# Sequence variants of a minibinder against dihydroorotate dehydrogenase

Our target is dihydroorotate dehydrogenase: MQETPAIIYKIVPETLWTAARAEGMFEGAAIDLTDGFIHFSTAKQVAETAARHFSGQVDLLLIAVDGAALGDKLVYEPSRGGDLFPHLYAPLPFSAVLWETPLSLDHDGQHQFPEIL

We start from this 79-residue minibinder: MIKLLYILKRNGVALPGEFVEAFIDDKDKTAPITIKLRGREYSILRSPDAERKLEIFLRQLERQLNTEAELEKEEEVAV

This is the structural model for those sequences.
Amino acid sequence: MQETPAIIYKIVPETLWTAARAEGMFEGAAIDLTDGFIHFSTAKQVAETAARHFSGQVDLLLIAVDGAALGDKLVYEPSRGGDLFPHLYAPLPFSAVLWETPLSLDHDGQHQFPEIL
Amino acid sequence: MIKLLYILKRNGVALPGEFVEAFIDDKDKTAPITIKLRGREYSILRSPDAERKLEIFLRQLERQLNTEAELEKEEEVAV
């Protein structure tokens, strides 16, 4: 059986993530709170997410999350374009966070993603 | 500061000159583990399962290296 990708990604402003860490819980960015679930991207989706929703923004982090650790509150649902996107219907526990890395702009104004997506 | 080196492997075979450097601040146990790889820095939060997270990172990297090897073979065959 083909498995769902285990590692999923969130792009988040550094200040928002730092505040969440100090509070012990990440409840979502503004759009997540509005929609009622935390939006994530798969490795294949995350560059387009950056281009559509974070274009030109600085001081961003790329957060890698262990999707297998999130249980049945992680649901893949159709979104823009009909593709399935991972949605988490719960706060994100820091225990599920695998690693963080700065997401910087290159000279062309596009975010530079790590090779290990 | 403590520095650990991890030798990278491709399909079980060590890659000469390819290392992951992991840095652990032995004086500040709240500081994340820092990994430096190919000009980029990654952070893993200190937690009881940090070793598991480091292992997952290294496996993620190994999969990327295997993918790069397969693409290189395909380019060599195409003429």

All the structures and binding changes that follow are computational predictions, not experimental observations.

## Isoleucine 56 to leucine, phenylalanine 57 to aspartate, glutamine 60 to glutamate

We begin on the binder's helix. Ile56 rests on target Leu98, and Phe57 on target Trp99 and Ile116. Gln60 touches target Ile7 and hydrogen-bonds to Tyr9, Trp99 and the Ile116 backbone.

When these three substitutions are introduced, predicted binding declines sharply. None of the new residues holds a steady contact, and the binder shifts. Putting two negative charges against a largely hydrophobic patch is probably costly, though we cannot apportion the blame. The starting design remains our incumbent, the best so far.

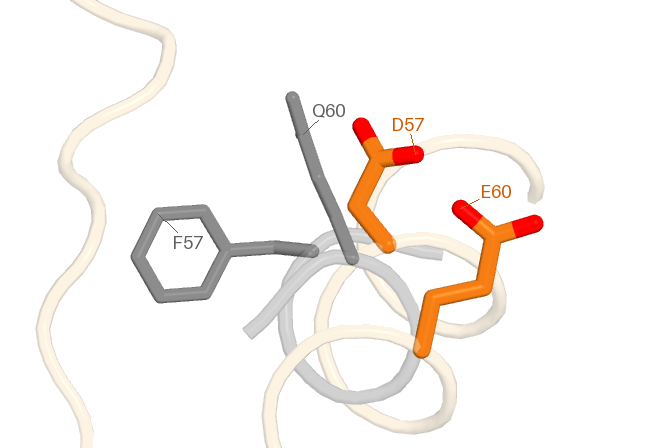
Glutamine 60 to glutamate and phenylalanine 57 to aspartate, with the old binder overlaid on the new pose; old side chains are gray, new ones orange, and target residues, where drawn, blue. In every panel, a dashed line is a polar contact in that particular model; only those that persist from model to model count as bonds in the text.

## Arginine 40 to phenylalanine

Arg40, on the binder's fourth strand, lies against target Thr101 and Pro114, hydrogen-bonding to Thr101 and the backbones of Pro102 and Gln112.

After this substitution, the mutant is predicted to bind much as before. The ring lies on target Gln112, Phe113 and Pro114, so added packing may offset the lost hydrogen bonds. We keep arginine.

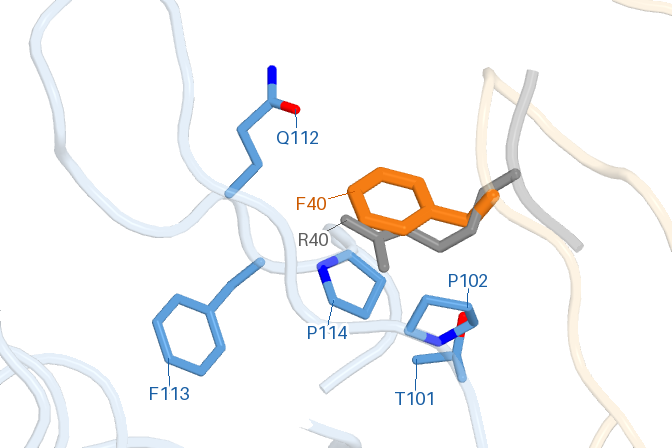
Arginine 40 to phenylalanine, with target Thr101, Pro102, Gln112, Phe113 and Pro114.

## Tyrosine 42 to glutamine, phenylalanine 57 to tryptophan, leucine 61 to valine

Tyr42, on that same strand, covers target Trp99, Thr101, Pro114 and Ile116. From the helix, Phe57 meets target Trp99 and Ile116, and Leu61 also reaches Ile116.

Once all three are replaced, modelled affinity is far lower. The pose moves, and binder Arg40 loses target Thr101. Gln42 touches Pro114 and bonds to the target backbone at Glu115 and Ile116, Trp57 spreads onto target Ile7, Tyr9 and Leu98, and Val61 still meets Ile116. Losing the tyrosine ring or accommodating tryptophan could be responsible. The incumbent stays.

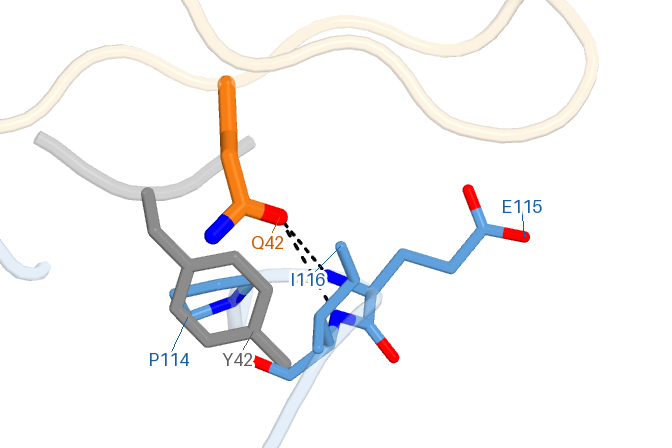
Tyrosine 42 to glutamine, with the old binder overlaid on the new pose, beside target Pro114, Glu115 and Ile116.

## Lysine 53 to valine

From the helix, Lys53 reaches along target Val97 and Leu98 and hydrogen-bonds to the backbones of Phe94, Ser95 and Val97.

The predicted affinity with valine trails the incumbent's. Only the Leu98 contact survives. A short hydrocarbon side chain has nothing to donate to backbone carbonyls, which probably explains the loss, and lysine stays.

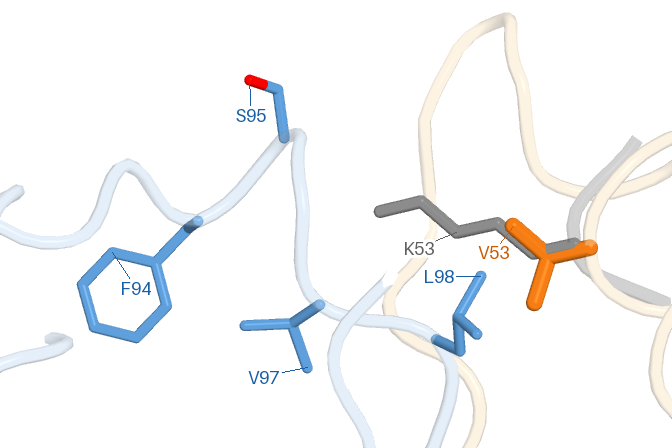
Lysine 53 to valine, with target Phe94, Ser95, Val97 and Leu98.

## Serine 43 to aspartate, lysine 53 to methionine, glutamine 64 to arginine

Here Lys53 changes along with Ser43, a strand residue paired backbone to backbone with target Glu100, and Gln64, a helix residue touching target Glu115 and Ile116.

When this trio enters the incumbent, computed binding declines, so we set it aside. Asp43 keeps the pairing but brings its negative charge near Glu100. Met53 touches only target Leu98, while Arg64 retains Ile116 and bonds to the Glu115 backbone. The missing lysine hydrogen bonds echo the valine mutant, although charge repulsion may contribute too.

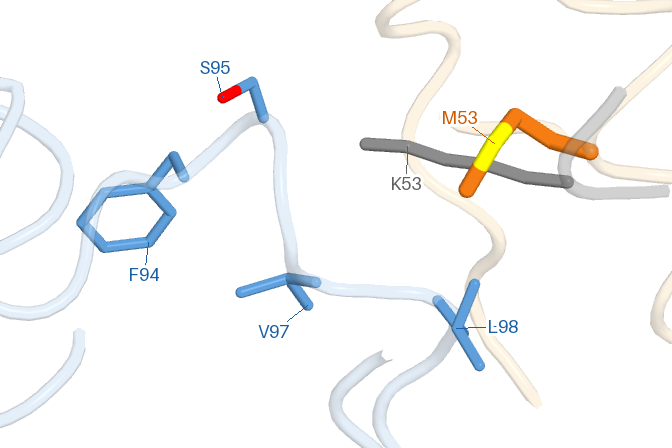
Lysine 53 to methionine, with target Phe94, Ser95, Val97 and Leu98.

## Phenylalanine 57 to methionine

Now we take Phe57 alone, where the helix meets target Trp99 and Ile116.

After the swap to methionine, the binder is expected to hold about as tightly. Methionine reaches both residues, suggesting that a flexible hydrophobic chain can stand in for the ring. The incumbent keeps phenylalanine.

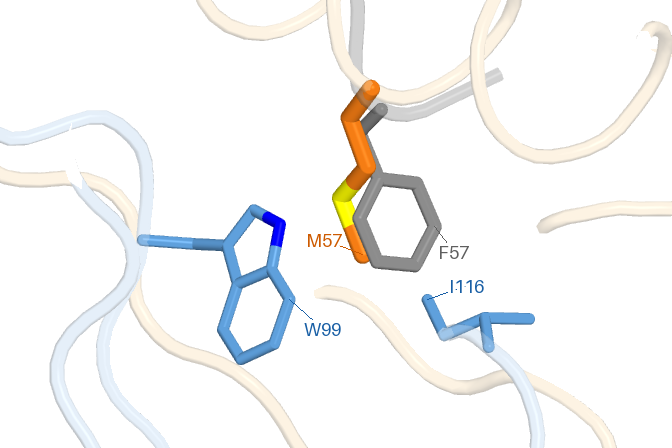
Phenylalanine 57 to methionine, with target Trp99 and Ile116.

## Isoleucine 44 to methionine

Ile44, on the fourth strand, only grazes target Leu98 and Trp99.

Once methionine is in the sequence, predicted affinity is essentially unchanged. It just brushes Leu98, and a few contacts elsewhere drop away without evident cost. This side chain seems marginal to the interface, and we retain isoleucine.

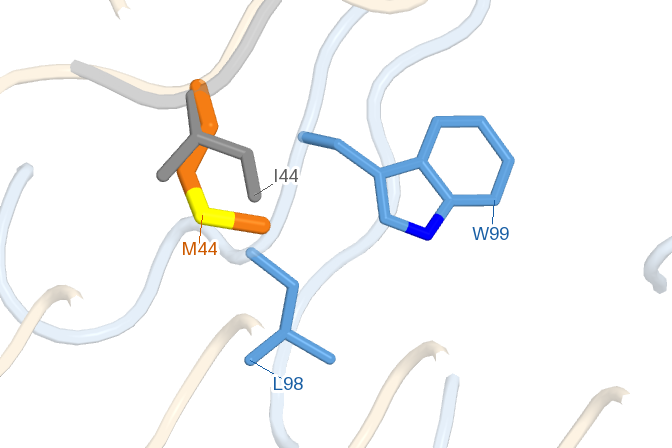
Isoleucine 44 to methionine, with target Leu98 and Trp99.

## Glutamate 41 to arginine

Strand residue Glu41 hydrogen-bonds to target Thr101 through its own backbone.

The computed affinity with arginine roughly equals the incumbent's. The bond persists, and the side chain adds a contact with target Pro102. Reversing the charge is probably tolerated because the main chain does the work. Glutamate stays.

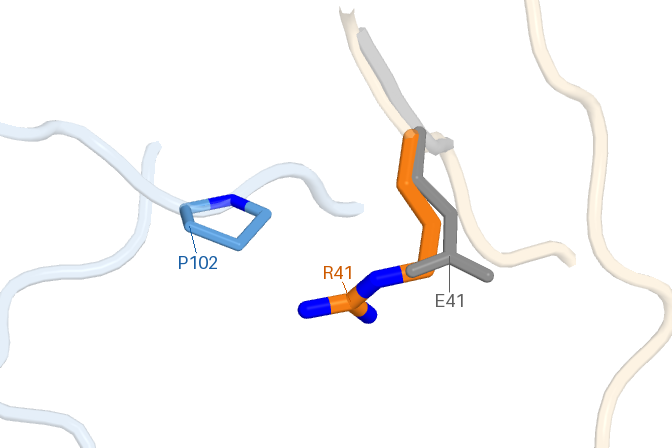
Glutamate 41 to arginine, with target Pro102.

## Leucine 61 to valine

Back on the helix, Leu61 sits against target Ile116.

When valine alone is introduced, predicted binding improves, and this mutant becomes the incumbent. The smaller residue only skims Ile116, so the contacts don't explain the gain. Notice that this substitution also belonged to an earlier, much poorer triple mutant: a combination can conceal a useful change.

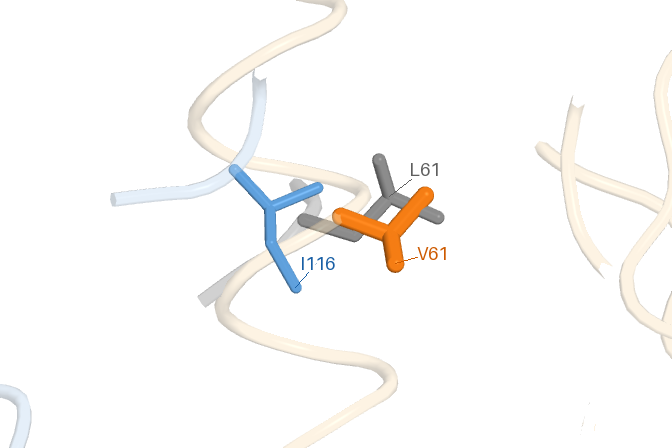
Leucine 61 to valine, with target Ile116.

## Lysine 53 to tyrosine, arginine 59 to lysine, glutamine 64 to histidine

All three sit on the helix. Lys53 bonds to the target backbone at Phe94, Ser95 and Val97, Arg59 has no lasting target partner, and Gln64 touches target Glu115 and Ile116.

After these substitutions, the mutant is predicted to bind about as well, and none is carried forward. Tyr53 keeps the Ser95 bond and lies along target Ser95, Val97 and Leu98. Lys59 stays out of contact, and His64 adds a bond to the Glu115 backbone. Tyrosine may preserve enough of lysine's role, unlike valine or methionine, though histidine could be compensating.

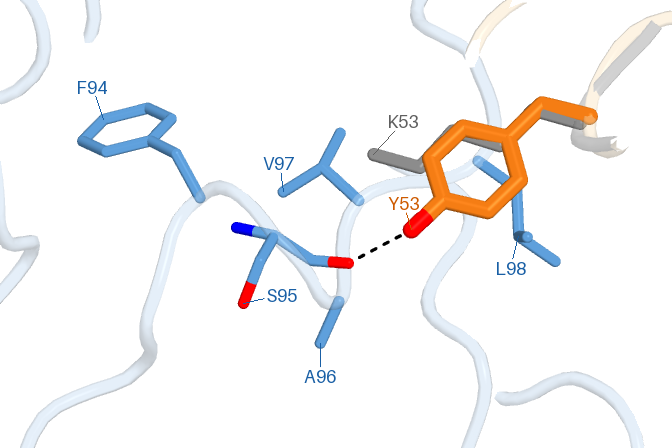
Lysine 53 to tyrosine, with the target stretch from Phe94 to Leu98.

## Tyrosine 42 to leucine

We return to the strand, where Tyr42 spans target Trp99, Thr101, Pro114 and Ile116.

Once leucine takes its place, expected affinity is lower. Leucine reaches only Trp99 and Thr101, and binder Phe57 and Gln60 each lose an interaction with Ile116. The broad ring apparently bridges this surface in a way that neither leucine nor glutamine matches. We keep tyrosine.

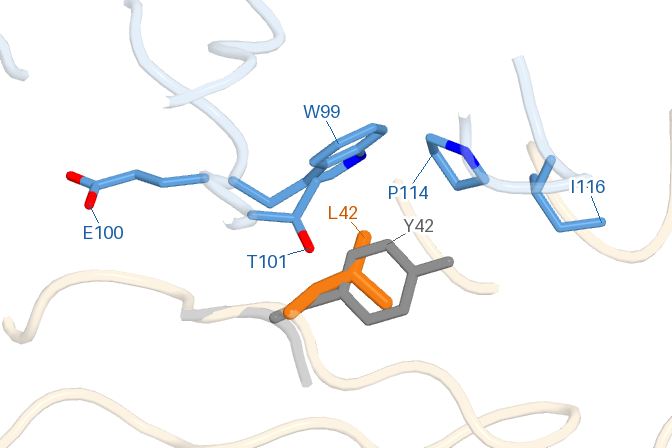
Tyrosine 42 to leucine, with target Trp99, Glu100, Thr101, Pro114 and Ile116.

## Glutamate 51 to methionine, glutamine 64 to tyrosine, valine 79 to glutamine

Of these, only Gln64 steadily touches the target, at Glu115 and Ile116. Glu51 is on the helix, and Val79 ends the chain.

The predicted affinity of this mutant exceeds the incumbent's, so all three substitutions go forward. Tyr64 lies against both target residues and hydrogen-bonds to Glu115, while Met51 and Gln79 make no stable contact. Binder Glu68 no longer sits near the like charge of Glu115, though binder Arg52 loses its salt bridge to target Asp66. Tyrosine is a tempting explanation, but this mutant doesn't isolate it.

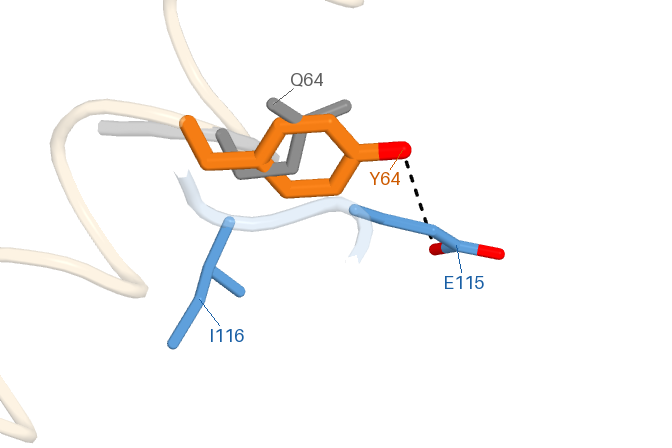
Glutamine 64 to tyrosine, with target Glu115 and Ile116.

## Glutamate 72 to isoleucine

Glu72 sits on the binder's fifth strand, without a regular partner on the target.

When isoleucine is introduced, modelled binding improves, giving us a new incumbent. Ile72 has no such partner either, but binder Leu65 now meets target Glu115 and Ile116, and Tyr64 trades Glu115 for target Leu117. The effect looks indirect: isoleucine suits strands and may alter how the helix is seated.

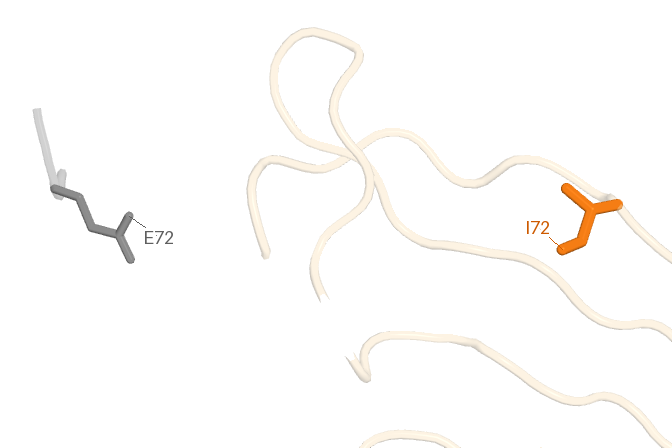
Glutamate 72 to isoleucine, with the old binder overlaid on the new pose and no target residue near enough to draw.

## Tyrosine 64 to glutamate

On the incumbent's helix, Tyr64 now rests on target Ile116 and Leu117.

After the change to glutamate, the binder is predicted to bind much as before. Glutamate touches the same pair, presumably through its methylene groups, so the ring seems dispensable here. Tyrosine remains in place.

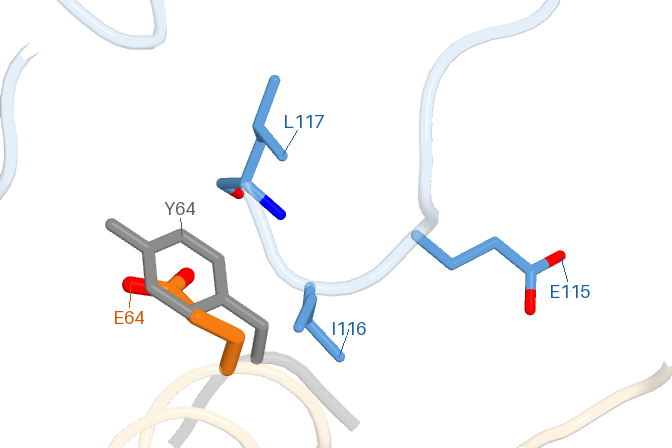
Tyrosine 64 to glutamate, with target Glu115, Ile116 and Leu117.

## Glutamate 41 to arginine, in a different background

Glu41 still offers its strand backbone to target Thr101, but the binder has changed since we last saw this substitution.

Once arginine is in this sequence, computed affinity is about the same. Again the backbone bond survives and target Pro102 gains a contact, which supports a mostly main-chain role. We stay with glutamate.

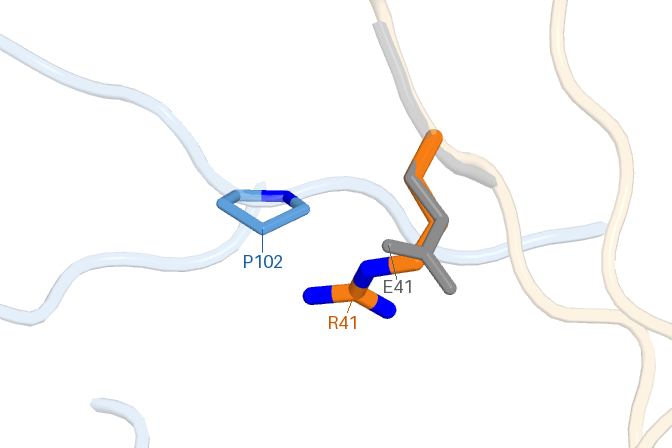
Glutamate 41 to arginine, beside target Pro102.

## Tyrosine 64 to glutamine

This substitution returns Tyr64, lying on target Ile116 and Leu117, to its starting identity.

The predicted affinity with glutamine about equals that of the incumbent, which stands. Both contacts persist. With tyrosine, glutamate and glutamine performing alike in this background, we should hesitate to credit the earlier triple mutant's gain to the ring.

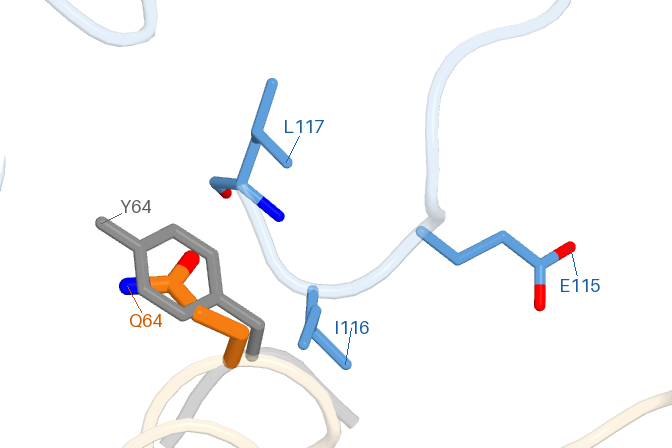
Tyrosine 64 to glutamine, with target Glu115, Ile116 and Leu117.

## The resulting design and what this target wants

Our best design overall is: MIKLLYILKRNGVALPGEFVEAFIDDKDKTAPITIKLRGREYSILRSPDAMRKLEIFLRQVERYLNTEAELIKEEEVAQ

It carries glutamate 51 to methionine, leucine 61 to valine, glutamine 64 to tyrosine, glutamate 72 to isoleucine and valine 79 to glutamine. It is predicted to bind far better than the start, with a confidently modelled interface.

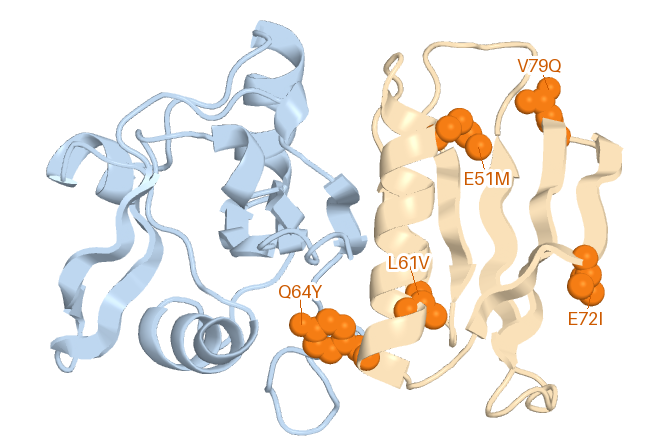
The whole final complex, with the target pale blue, the binder pale orange and the substituted side chains as orange spheres.

The predictions favor a strand and a helix that together cover target Trp99 and Ile116. On the binder's strand, they favor a broad aromatic residue at 42, flanked by backbone hydrogen bonds from 41 and 43, with arginine or phenylalanine at 40. On the helix, they favor a long hydrogen-bond donor at 53 and phenylalanine or methionine at 57. Hydrophobic Ile56 and hydrogen-bonding Gln60 look worth preserving, though neither is tested alone.

Around that core, valine is preferred to leucine at 61 and isoleucine to glutamate at 72, while 64 is permissive. The predictions argue against shrinking Tyr42 or putting a purely hydrophobic side chain at 53. More tentatively, since the evidence comes from combined substitutions, they also disfavor acidic residues at 43, 57 and 60.